# Editing a nanobody against an HD domain-containing protein

Target, an HD domain-containing protein: MTKEVHDSLLSDLQEFFKDDYSGHDFNHTMRVYKLANNIAIQEHANLEIVSLAALLHDVDDVKLTQSINYQNARLLMNKYGIDQATQEEVIAIIQDVSFKGNQSKSPSTLEGKIVQDADRLDAIGAIGIARAFTFGGNHNRPLYNDEKPERNMDETSYRQHQSSTINHFYEKLLLLKDMMNTECARVLADQRHQFMVNYLEEFFDEIEGKK

Starting nanobody, numbered sequentially like the target: QVQLVESGGGLVQAGGSLRLSCAASGLTSLILAMAWFRRAPGKEREFVAAIRLASGTTYYADSVKGRFTISRDHAKNTVSLQMNSLRPEDTAVYYCAASLPVPTRSNLGPGDFDYWGQGTRVTVSA

The two are predicted to dock like this:
């Protein structure tokens, strides 16, 4: 993409996300984009495909919009003259990255794997902790309780599940380290995972009055 | 998901020592702590020792404090129990256990651990 197209697309995305504070805002998109590009450089991937897929991965998310057939991603790519073959490759990546539940599949392309890794990395570590509690608060979830974590949920059950935010760590966030597709992402995920485990240890000591 | 395999059990004279090992495999990122439990004939499983895998914080049953040491080896995904000054009442099947939740002093019961090994027998003769 030219610098002009890139800057205009970022402006459109900033407007698209302007009123969303649920953790799927423009800043999330920019963090995923930066991570994905850094990984793509090291993995020698197609930077245009990775950049477009990362920037557009949430514009058709069912939590944010009633989009059909990825119409928002298609409209933005059409606006900037992205050829149809590139658009279909990007849409396929967005589709793979958007799949939810315990039956998530690895994307078929290196570029898809990189974008999926970058999106998953943003769900863990210091940022991931903050995002998890922001989401839980927005959905009236308790911080913690005595309820045991549930695993093996399909997408529908996952969307309807309303356990504590701490249980979300055990149900999803602590699994993400083992789901990385690329070595670059595994290194980052190990560090972010360890941060979350240290956070949880402190959290439960504070519950017990020990810290 | 997670598999735990104990080793190192056997017959030892009172006052002697044994070292038990537990190797974890599978989705070990889910495991935040590992522990040892034991079951003597005709009794229920009782807590022996636990360790938090990140910080290395340890917990011991009063009956084994000062005699048993739990430790971890990050490189091998292994937790060990060094048992010194063994007594006949330490005779039991020793089980390795692993948990998803971070253990505290109030959650060290058998019901607080999600994964279990098959056990290794320790017999302490008088």
């Amino acid at each position: 993409m030219t610098k002009e197209v890139h800057d205009s697309l970022l402006s459109d995305l900033q407007e698209f996300f302007k009123d969303d504070y649920s953790g799927h805002d423009f800043n999330h998109t920019m963090r995923v984009y930066k991570l994905a590009n850094n990984i793509a450089i090291q993995e020698h991937a197609n930077l245009e495909i990775v950049s477009l897929a990362a920037l557009l991965h949430d514009v058709d998310d069912v939590k944010l919009t009633q989009s059909i057939n990825y119409q928002n991603a298609r409209l933005l790519m059409n606006k900037y003259g992205i050829d149809q073959a590139t658009q279909e490759e990007v849409i396929a990546i967005i589709q793979d990255v958007s799949f939810k539940g315990n039956q998530s599949k690895s994307p078929s392309t290196l570029e898809g794997k990189i974008v999926q890794d970058a999106d998953r990395l943003d769900a863990i570590g210091a940022i991931g902790i903050a995002r998890a509690f922001t989401f839980g608060g927005n959905h009236n979830r308790p911080l913690y309780n005595d309820e045991k974590p549930e695993r093996n949920m399909d997408e529908t059950s996952y969307r309807q599940h309303q356990s504590s935010t701490i249980n979300h760590f055990y149900e999803k966030l602590l699994l993400l380290k083992d789901m990385m597709n690329t070595e670059c992402a595994r290194v980052l995920a190990d560090q972010r995972h360890q941060f979350m485990v240290n956070y949880l240890e402190e959290f439960f000591d504070e519950i017990e009055g020990k810290k | 998901q997670v598999q735990l395999v104990e080793s190192g059990g056997g017959l030892v004279q009172a006052g002697g020592s044994l070292r038990l090992s537990c190797a974890a495999s599978g989705l070990t990122s889910l495991i935040l702590a590992m522990a040892w439990f034991r079951r003597a004939p005709g009794k229920e499983r009782e807590f022996v020792a636990a360790i938090r895998l990140a910080s290395g914080t340890t917990y011991y049953a009063d009956s084994v404090k000062g005699r048993f040491t739990i430790s971890r080896d990050h490189a091998k995904n292994t937790v060990s129990l060094q048992m010194n000054s063994l007594r006949p009442e330490d005779t039991a099947v020793y089980y390795c256990a692993a948990s998803l939740p971070v253990p505290t002093r109030s959650n060290l019961g058998p019901g607080d651990f999600d994964y279990w090994g098959q056990g290794t027998r320790v017999t302490v003769s008088a």

All structures and binding effects described here are computed predictions, not measurements.

## CDR3 and CDR1

Q: Step 1 edits the nanobody's CDR3, changing V to I at position 102. What happens?

A: Computed binding stays about level, so the starting design remains the current lead. V102 rests against target L200, E201 and F204. Isoleucine, one carbon larger, keeps the first two, while binder T104 takes up F204. Nearby gains and losses may cancel out.

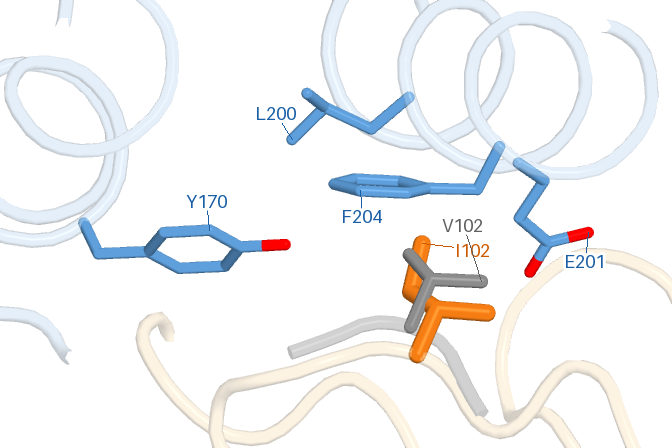
V to I at position 102, with the old side chain gray, the new one orange, and target Y170, L200, E201 and F204 blue. These views use one predicted model apiece and draw its polar contacts as dashes; the discussion ignores those that don't recur across predictions.

Q: Step 2 changes S to D at position 29, in CDR1. How does it fare?

A: It is expected to reduce affinity. S29 touches target K177 and hydrogen-bonds to target D178. Aspartate gains a salt bridge with K177 but replaces the hydrogen bond with a negative charge close to D178, which probably costs more than the bridge returns.

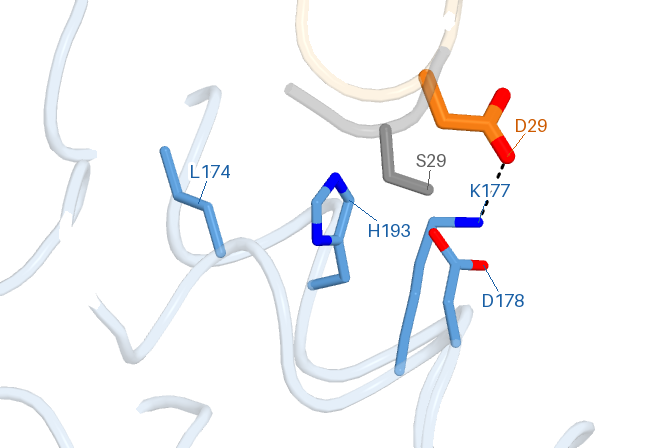
S to D at position 29, near target K177 and D178.

Q: What about S to N at position 29, in step 3?

A: Computed binding goes down. Neutral asparagine keeps the bond to target D178 but lies against target H193 instead of K177, and binder V102 loses target L200. The hydrogen bond alone seems insufficient to preserve the fit.

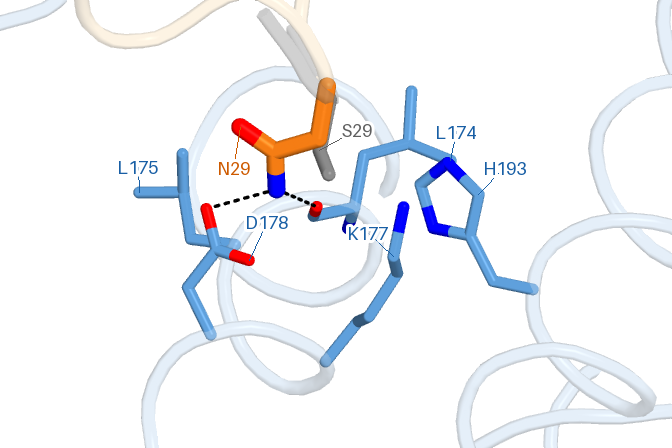
S to N at position 29, near target K177, D178 and H193.

## CDR2 and its neighbouring loops

Q: Step 4 changes R to K at position 52, in CDR2. What follows?

A: The variant is inferior by the score. Both side chains lie against target E201 and form a salt bridge with target D205, so the direct contacts do not explain the difference. Arginine's broad charged group may suit this acidic pair better.

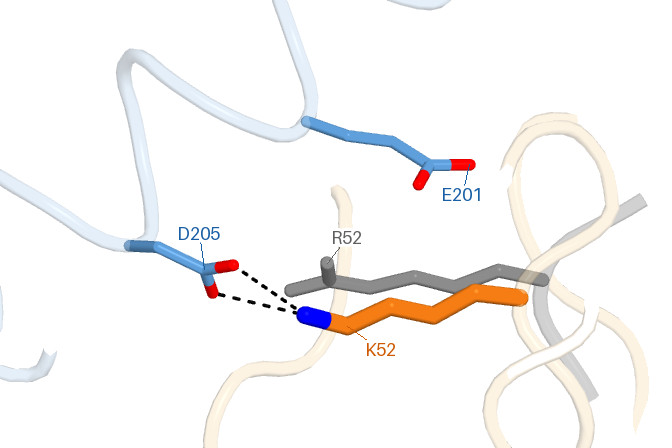
R to K at position 52, beside target E201 and D205.

Q: Step 5 combines A to S at position 54, L to T at 100, P to M at 101 and V to N at 102. What is the result?

A: Computed binding drops sharply, and no reliable complex emerges. In the current lead, A54 touches target V197, L100 meets target R151, and V102 covers target L200 and F204. A polar amide on that hydrophobic patch is a plausible problem, though this step cannot separate the edits.

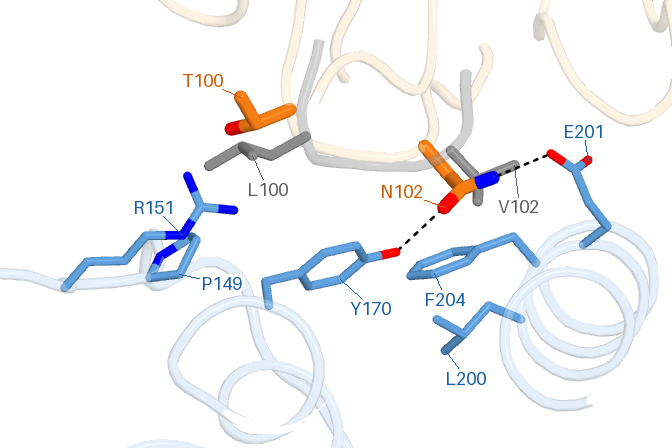
V to N at position 102 and L to T at 100, with target R151, Y170, L200 and F204.

Q: Step 6 combines A to S at position 54, S to T at 99, V to I at 102 and R to A at 105. What is the result?

A: The set is expected to enhance affinity and becomes the current lead. S54 trades alanine's contact with target V197 for hydrogen bonds to target Q194 and N198. I102 makes a backbone hydrogen bond to target Y170, which binder L100 and P101 now also press against. A105 removes a positive charge near target K210, while position 99 has no lasting contact before or after.

Added hydrogen bonds and less repulsion may both help, but no single edit can claim the gain. I102 alone makes little difference in step 1.

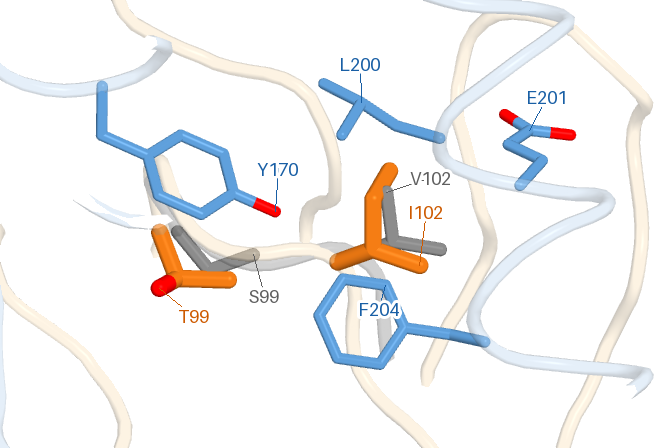
V to I at position 102 and S to T at 99, with target Y170, L200, E201 and F204.

Q: Step 7 changes R to Y at position 52. How does it compare with the current lead?

A: It is far inferior by the score, and its placement on the target is uncertain. Tyrosine is uncharged and cannot reproduce arginine's salt bridge with target D205, a likely reason for the loss.

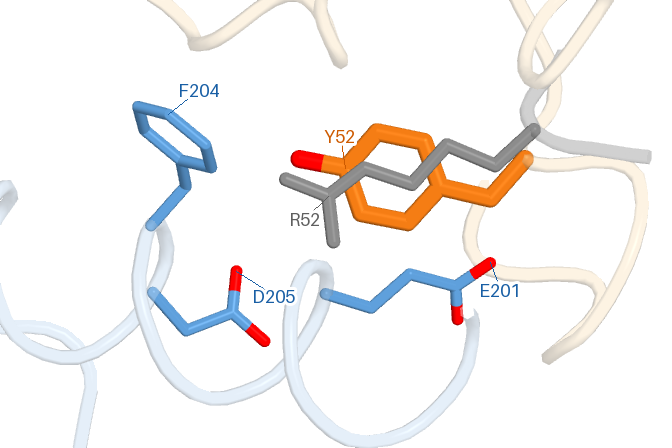
R to Y at position 52, near target E201, F204 and D205.

Q: Step 8 changes L to R at position 32, S to I at 55, L to W at 100 and T to D at 104. What do they do together?

A: They are expected to reduce affinity greatly, leaving no dependable binding arrangement. The old contacts suggest several hazards. R32 brings charge to hydrophobic target V197, I55 lacks a hydroxyl for target E201, W100 adds bulk at target Y170, and D104 puts an acid near target E208.

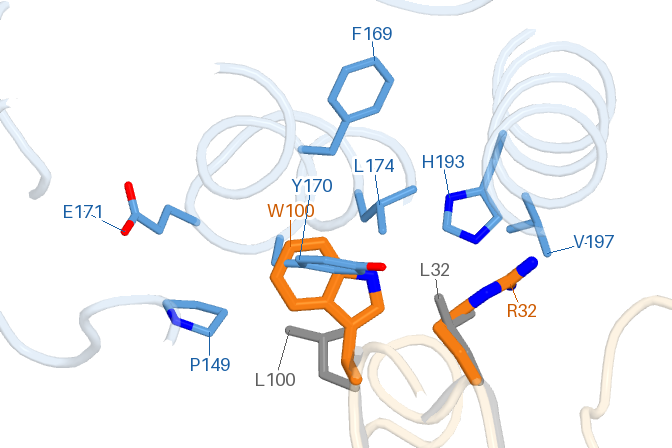
L to W at position 100 and L to R at 32, laid onto the earlier design's pose, with target Y170, L174 and V197.

Q: How does R to H at position 52 fare in step 9?

A: Computed binding goes down steeply, without a trustworthy pose. Histidine is shorter than arginine and mostly neutral, so it probably cannot maintain the bridge to target D205. Lysine's milder loss fits a preference here for a long, positive side chain.

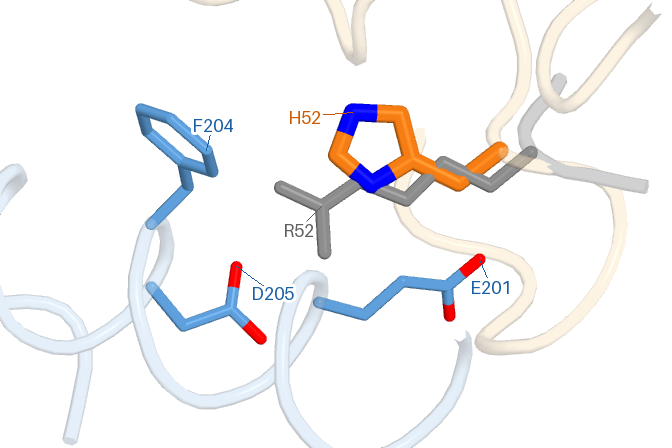
R to H at position 52, near target E201, F204 and D205.

## CDR3 and the surrounding contacts

Q: Step 10 changes T to K at position 104. What is the effect?

A: The edit is expected to reduce affinity. Like threonine, lysine touches target F204 and E208, but it gains no salt bridge. Binder S106 loses its hydrogen bond to E208, although that also happens without penalty in step 1, so the cause is unclear.

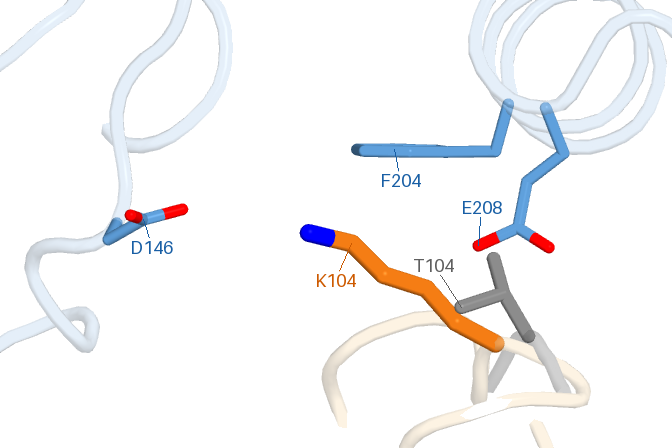
T to K at position 104, with target D146, F204 and E208.

Q: Step 11 changes S to R at position 55, I to P at 102, T to N at 104 and G to D at 111. What happens?

A: The variant is far inferior by the score and cannot be placed with confidence. Proline could disrupt I102's backbone bond to target Y170 and its fit against target F204. The set also replaces S55, which bonds to target E201, and T104, which meets target E208, so the blame may be shared.

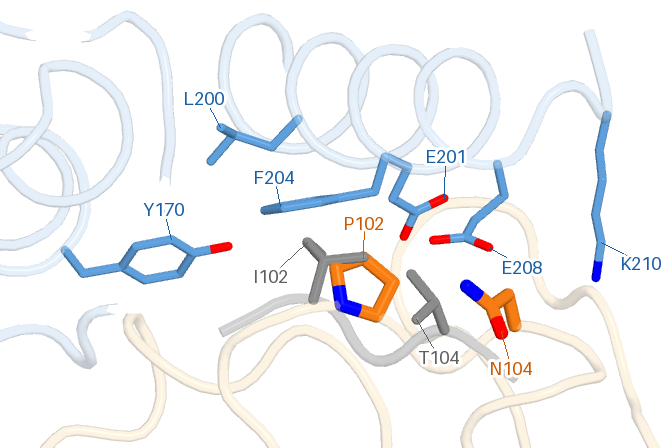
I to P at position 102 and T to N at 104, with target Y170, F204 and E208.

Q: Step 12 changes P to L at position 103. What happens?

A: Computed binding goes up, and L103 joins the current lead. Neither residue makes a consistent target contact, and binder S106 loses its bond to target E208, so the contacts leave the gain unexplained. Removing proline's backbone constraint may let CDR3 settle more favorably.

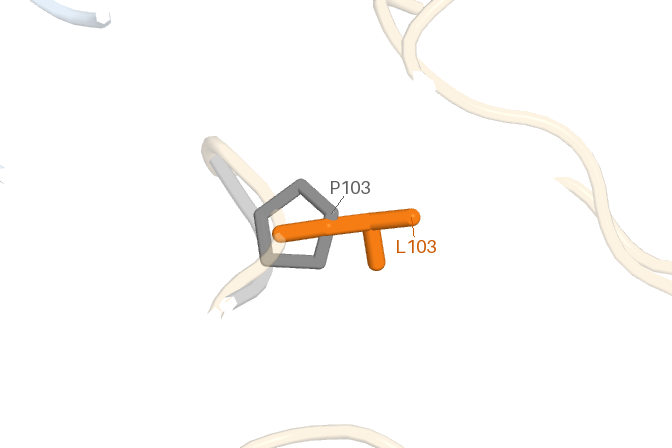
P to L at position 103, with no target residue close enough to draw.

Q: What does I to N at position 102 do in step 13?

A: It is expected to reduce affinity severely, and the modelled complex is unreliable. In the current lead, I102 nestles against target L200, E201 and F204. Asparagine is similar in size but polar, so this single edit suggests that the site needs a hydrophobic side chain, consistent with step 5.

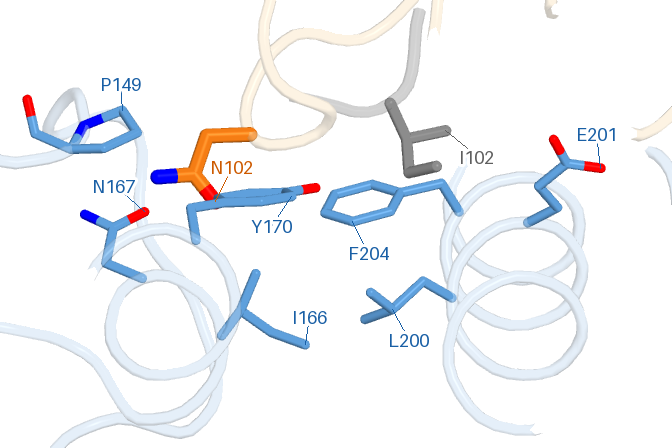
I to N at position 102, laid onto the earlier design's pose, with target Y170, L200, E201 and F204.

Q: Step 14 changes S to D at position 29, S to A at 54, P to A at 101 and A to P at 105. How does it compare?

A: It is inferior by the score. D29 again sets like charges together at target D178, and A54 gives up the hydrogen bond to target Q194. A101 keeps target Y170 but loses target P149, while P105 touches target E208 without A105's backbone bond. Only the position 29 edit has been tested alone, also with a loss.

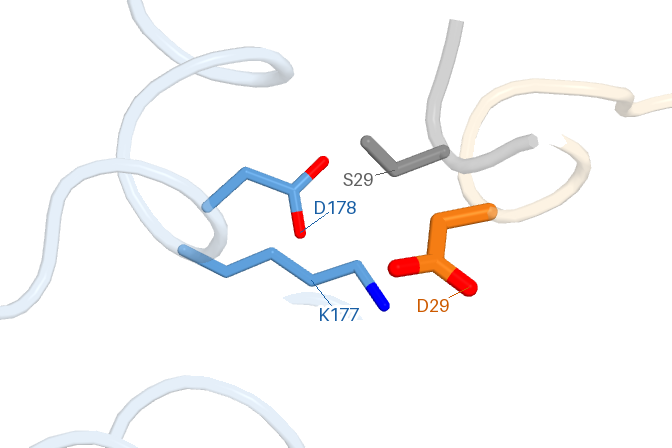
S to D at position 29, beside target K177 and D178.

Q: Step 15 changes S to K at position 29, L to E at 32, S to Y at 106 and D to E at 114. What follows?

A: Computed binding goes far down, and no convincing pose is found. In the current lead, S29 bonds to target D178, L32 touches target V197, S106 only grazes target E208, and D114 forms a salt bridge with target R151. Charge at position 32 is a suspect shared with step 8, but neither step isolates it.

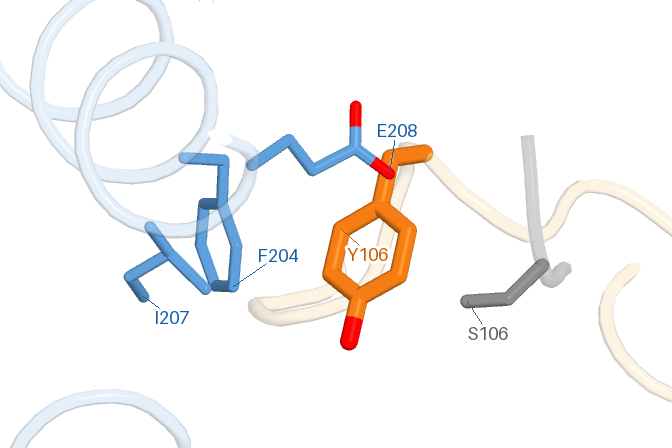
S to Y at position 106, laid onto the earlier design's pose, with target F204, I207 and E208.

Q: Step 16 changes S to D at position 55, Y to R at 59, L to E at 100 and D to G at 112. What is the effect?

A: The set is expected to reduce affinity greatly, with the new contacts too uncertain to read. D55 may repel target E201, E100 replaces a hydrophobic partner of target Y170, and G112 cannot keep the salt bridge with target K148. Any of these could contribute.

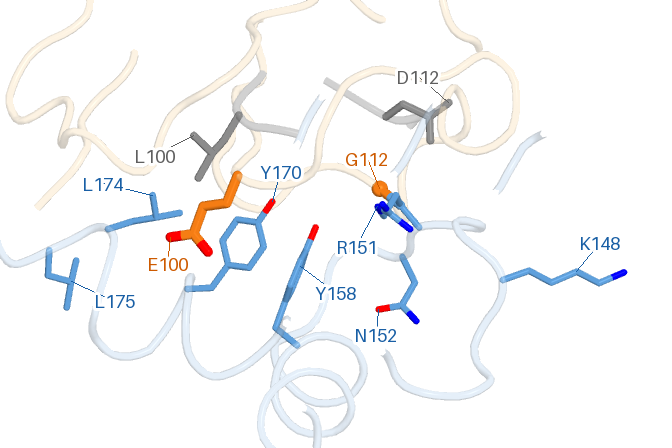
L to E at position 100 and D to G at 112, with target K148, R151 and Y170.

Q: Step 17 changes S to N at position 29, L to I at 100, P to I at 101 and T to K at 104. How does it fare?

A: It is about equal by the score, so the current lead stays. N29 keeps the bond to target D178, and I101 retains target P149 and Y170. I100 only brushes Y170, and K104 loses target F204. Since N29 and K104 each lower computed binding in earlier designs, something here may compensate, possibly I101.

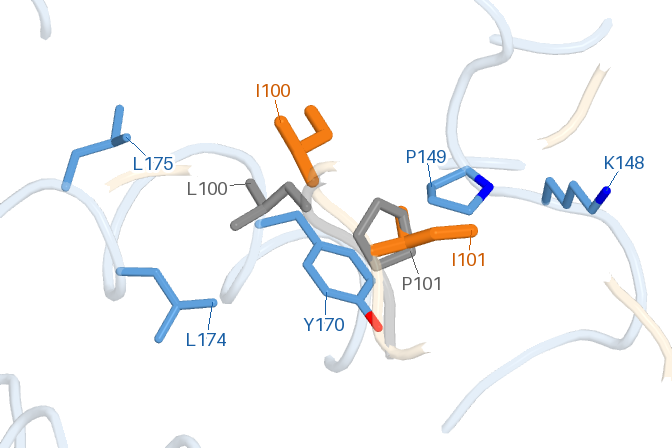
P to I at position 101 and L to I at 100, with target P149 and Y170.

Q: Step 18 changes P to V at position 101. How does it fare?

A: It is superior by the score and becomes the current lead. Valine meets the same target residues as proline, P149 and Y170. Binder L100 shifts from Y170 to target R151, binder D114 loses its bridge to R151, and binder S106 regains its bond to target E208. A branched hydrophobic residue with a freer backbone may fit better, though the contacts do not settle this.

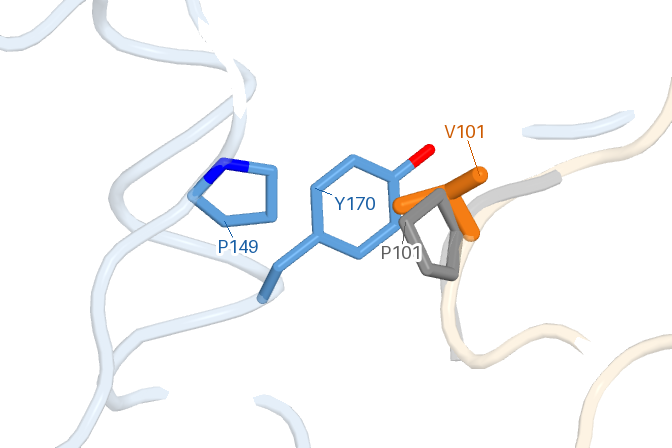
P to V at position 101, beside target P149 and Y170.

## The whole interface

The best design comes from step 18, and its computed binding is far above that of the start. It carries A to S at position 54, S to T at 99, P to V at 101, V to I at 102, P to L at 103 and R to A at 105.

Final nanobody: QVQLVESGGGLVQAGGSLRLSCAASGLTSLILAMAWFRRAPGKEREFVAAIRLSSGTTYYADSVKGRFTISRDHAKNTVSLQMNSLRPEDTAVYYCAATLVILTASNLGPGDFDYWGQGTRVTVSA

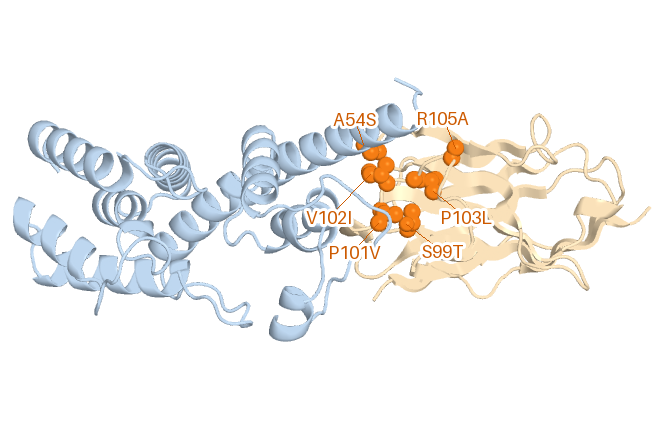
The final complex, with the target pale blue, the binder pale orange, and side chains that differ from the start as orange spheres.

The predictions favor a hydrophobic centre in CDR3: isoleucine or valine at binder position 102 against target L200 and F204, and valine at 101 against target P149 and Y170. Leucine is preferred to proline at 103, despite making no steady contact. In CDR2, they favor arginine at 52, paired with target E201 and D205, over every replacement tried.

Around this centre, the favored design uses small hydrogen-bonding side chains: S29 for target D178, S54 for target Q194 and N198, and S55 for target E201. It also keeps T104 against target F204 and E208, leucines at 30, 32 and 100, and D112 paired with target K148. Among these surrounding positions, only 29 and 104 are tested singly.

The predictions argue against replacing R52, or introducing asparagine at 102, aspartate or asparagine at 29, or lysine at 104. More tentatively, combined edits warn against proline at 102 and charged residues at 32, 55 or 100.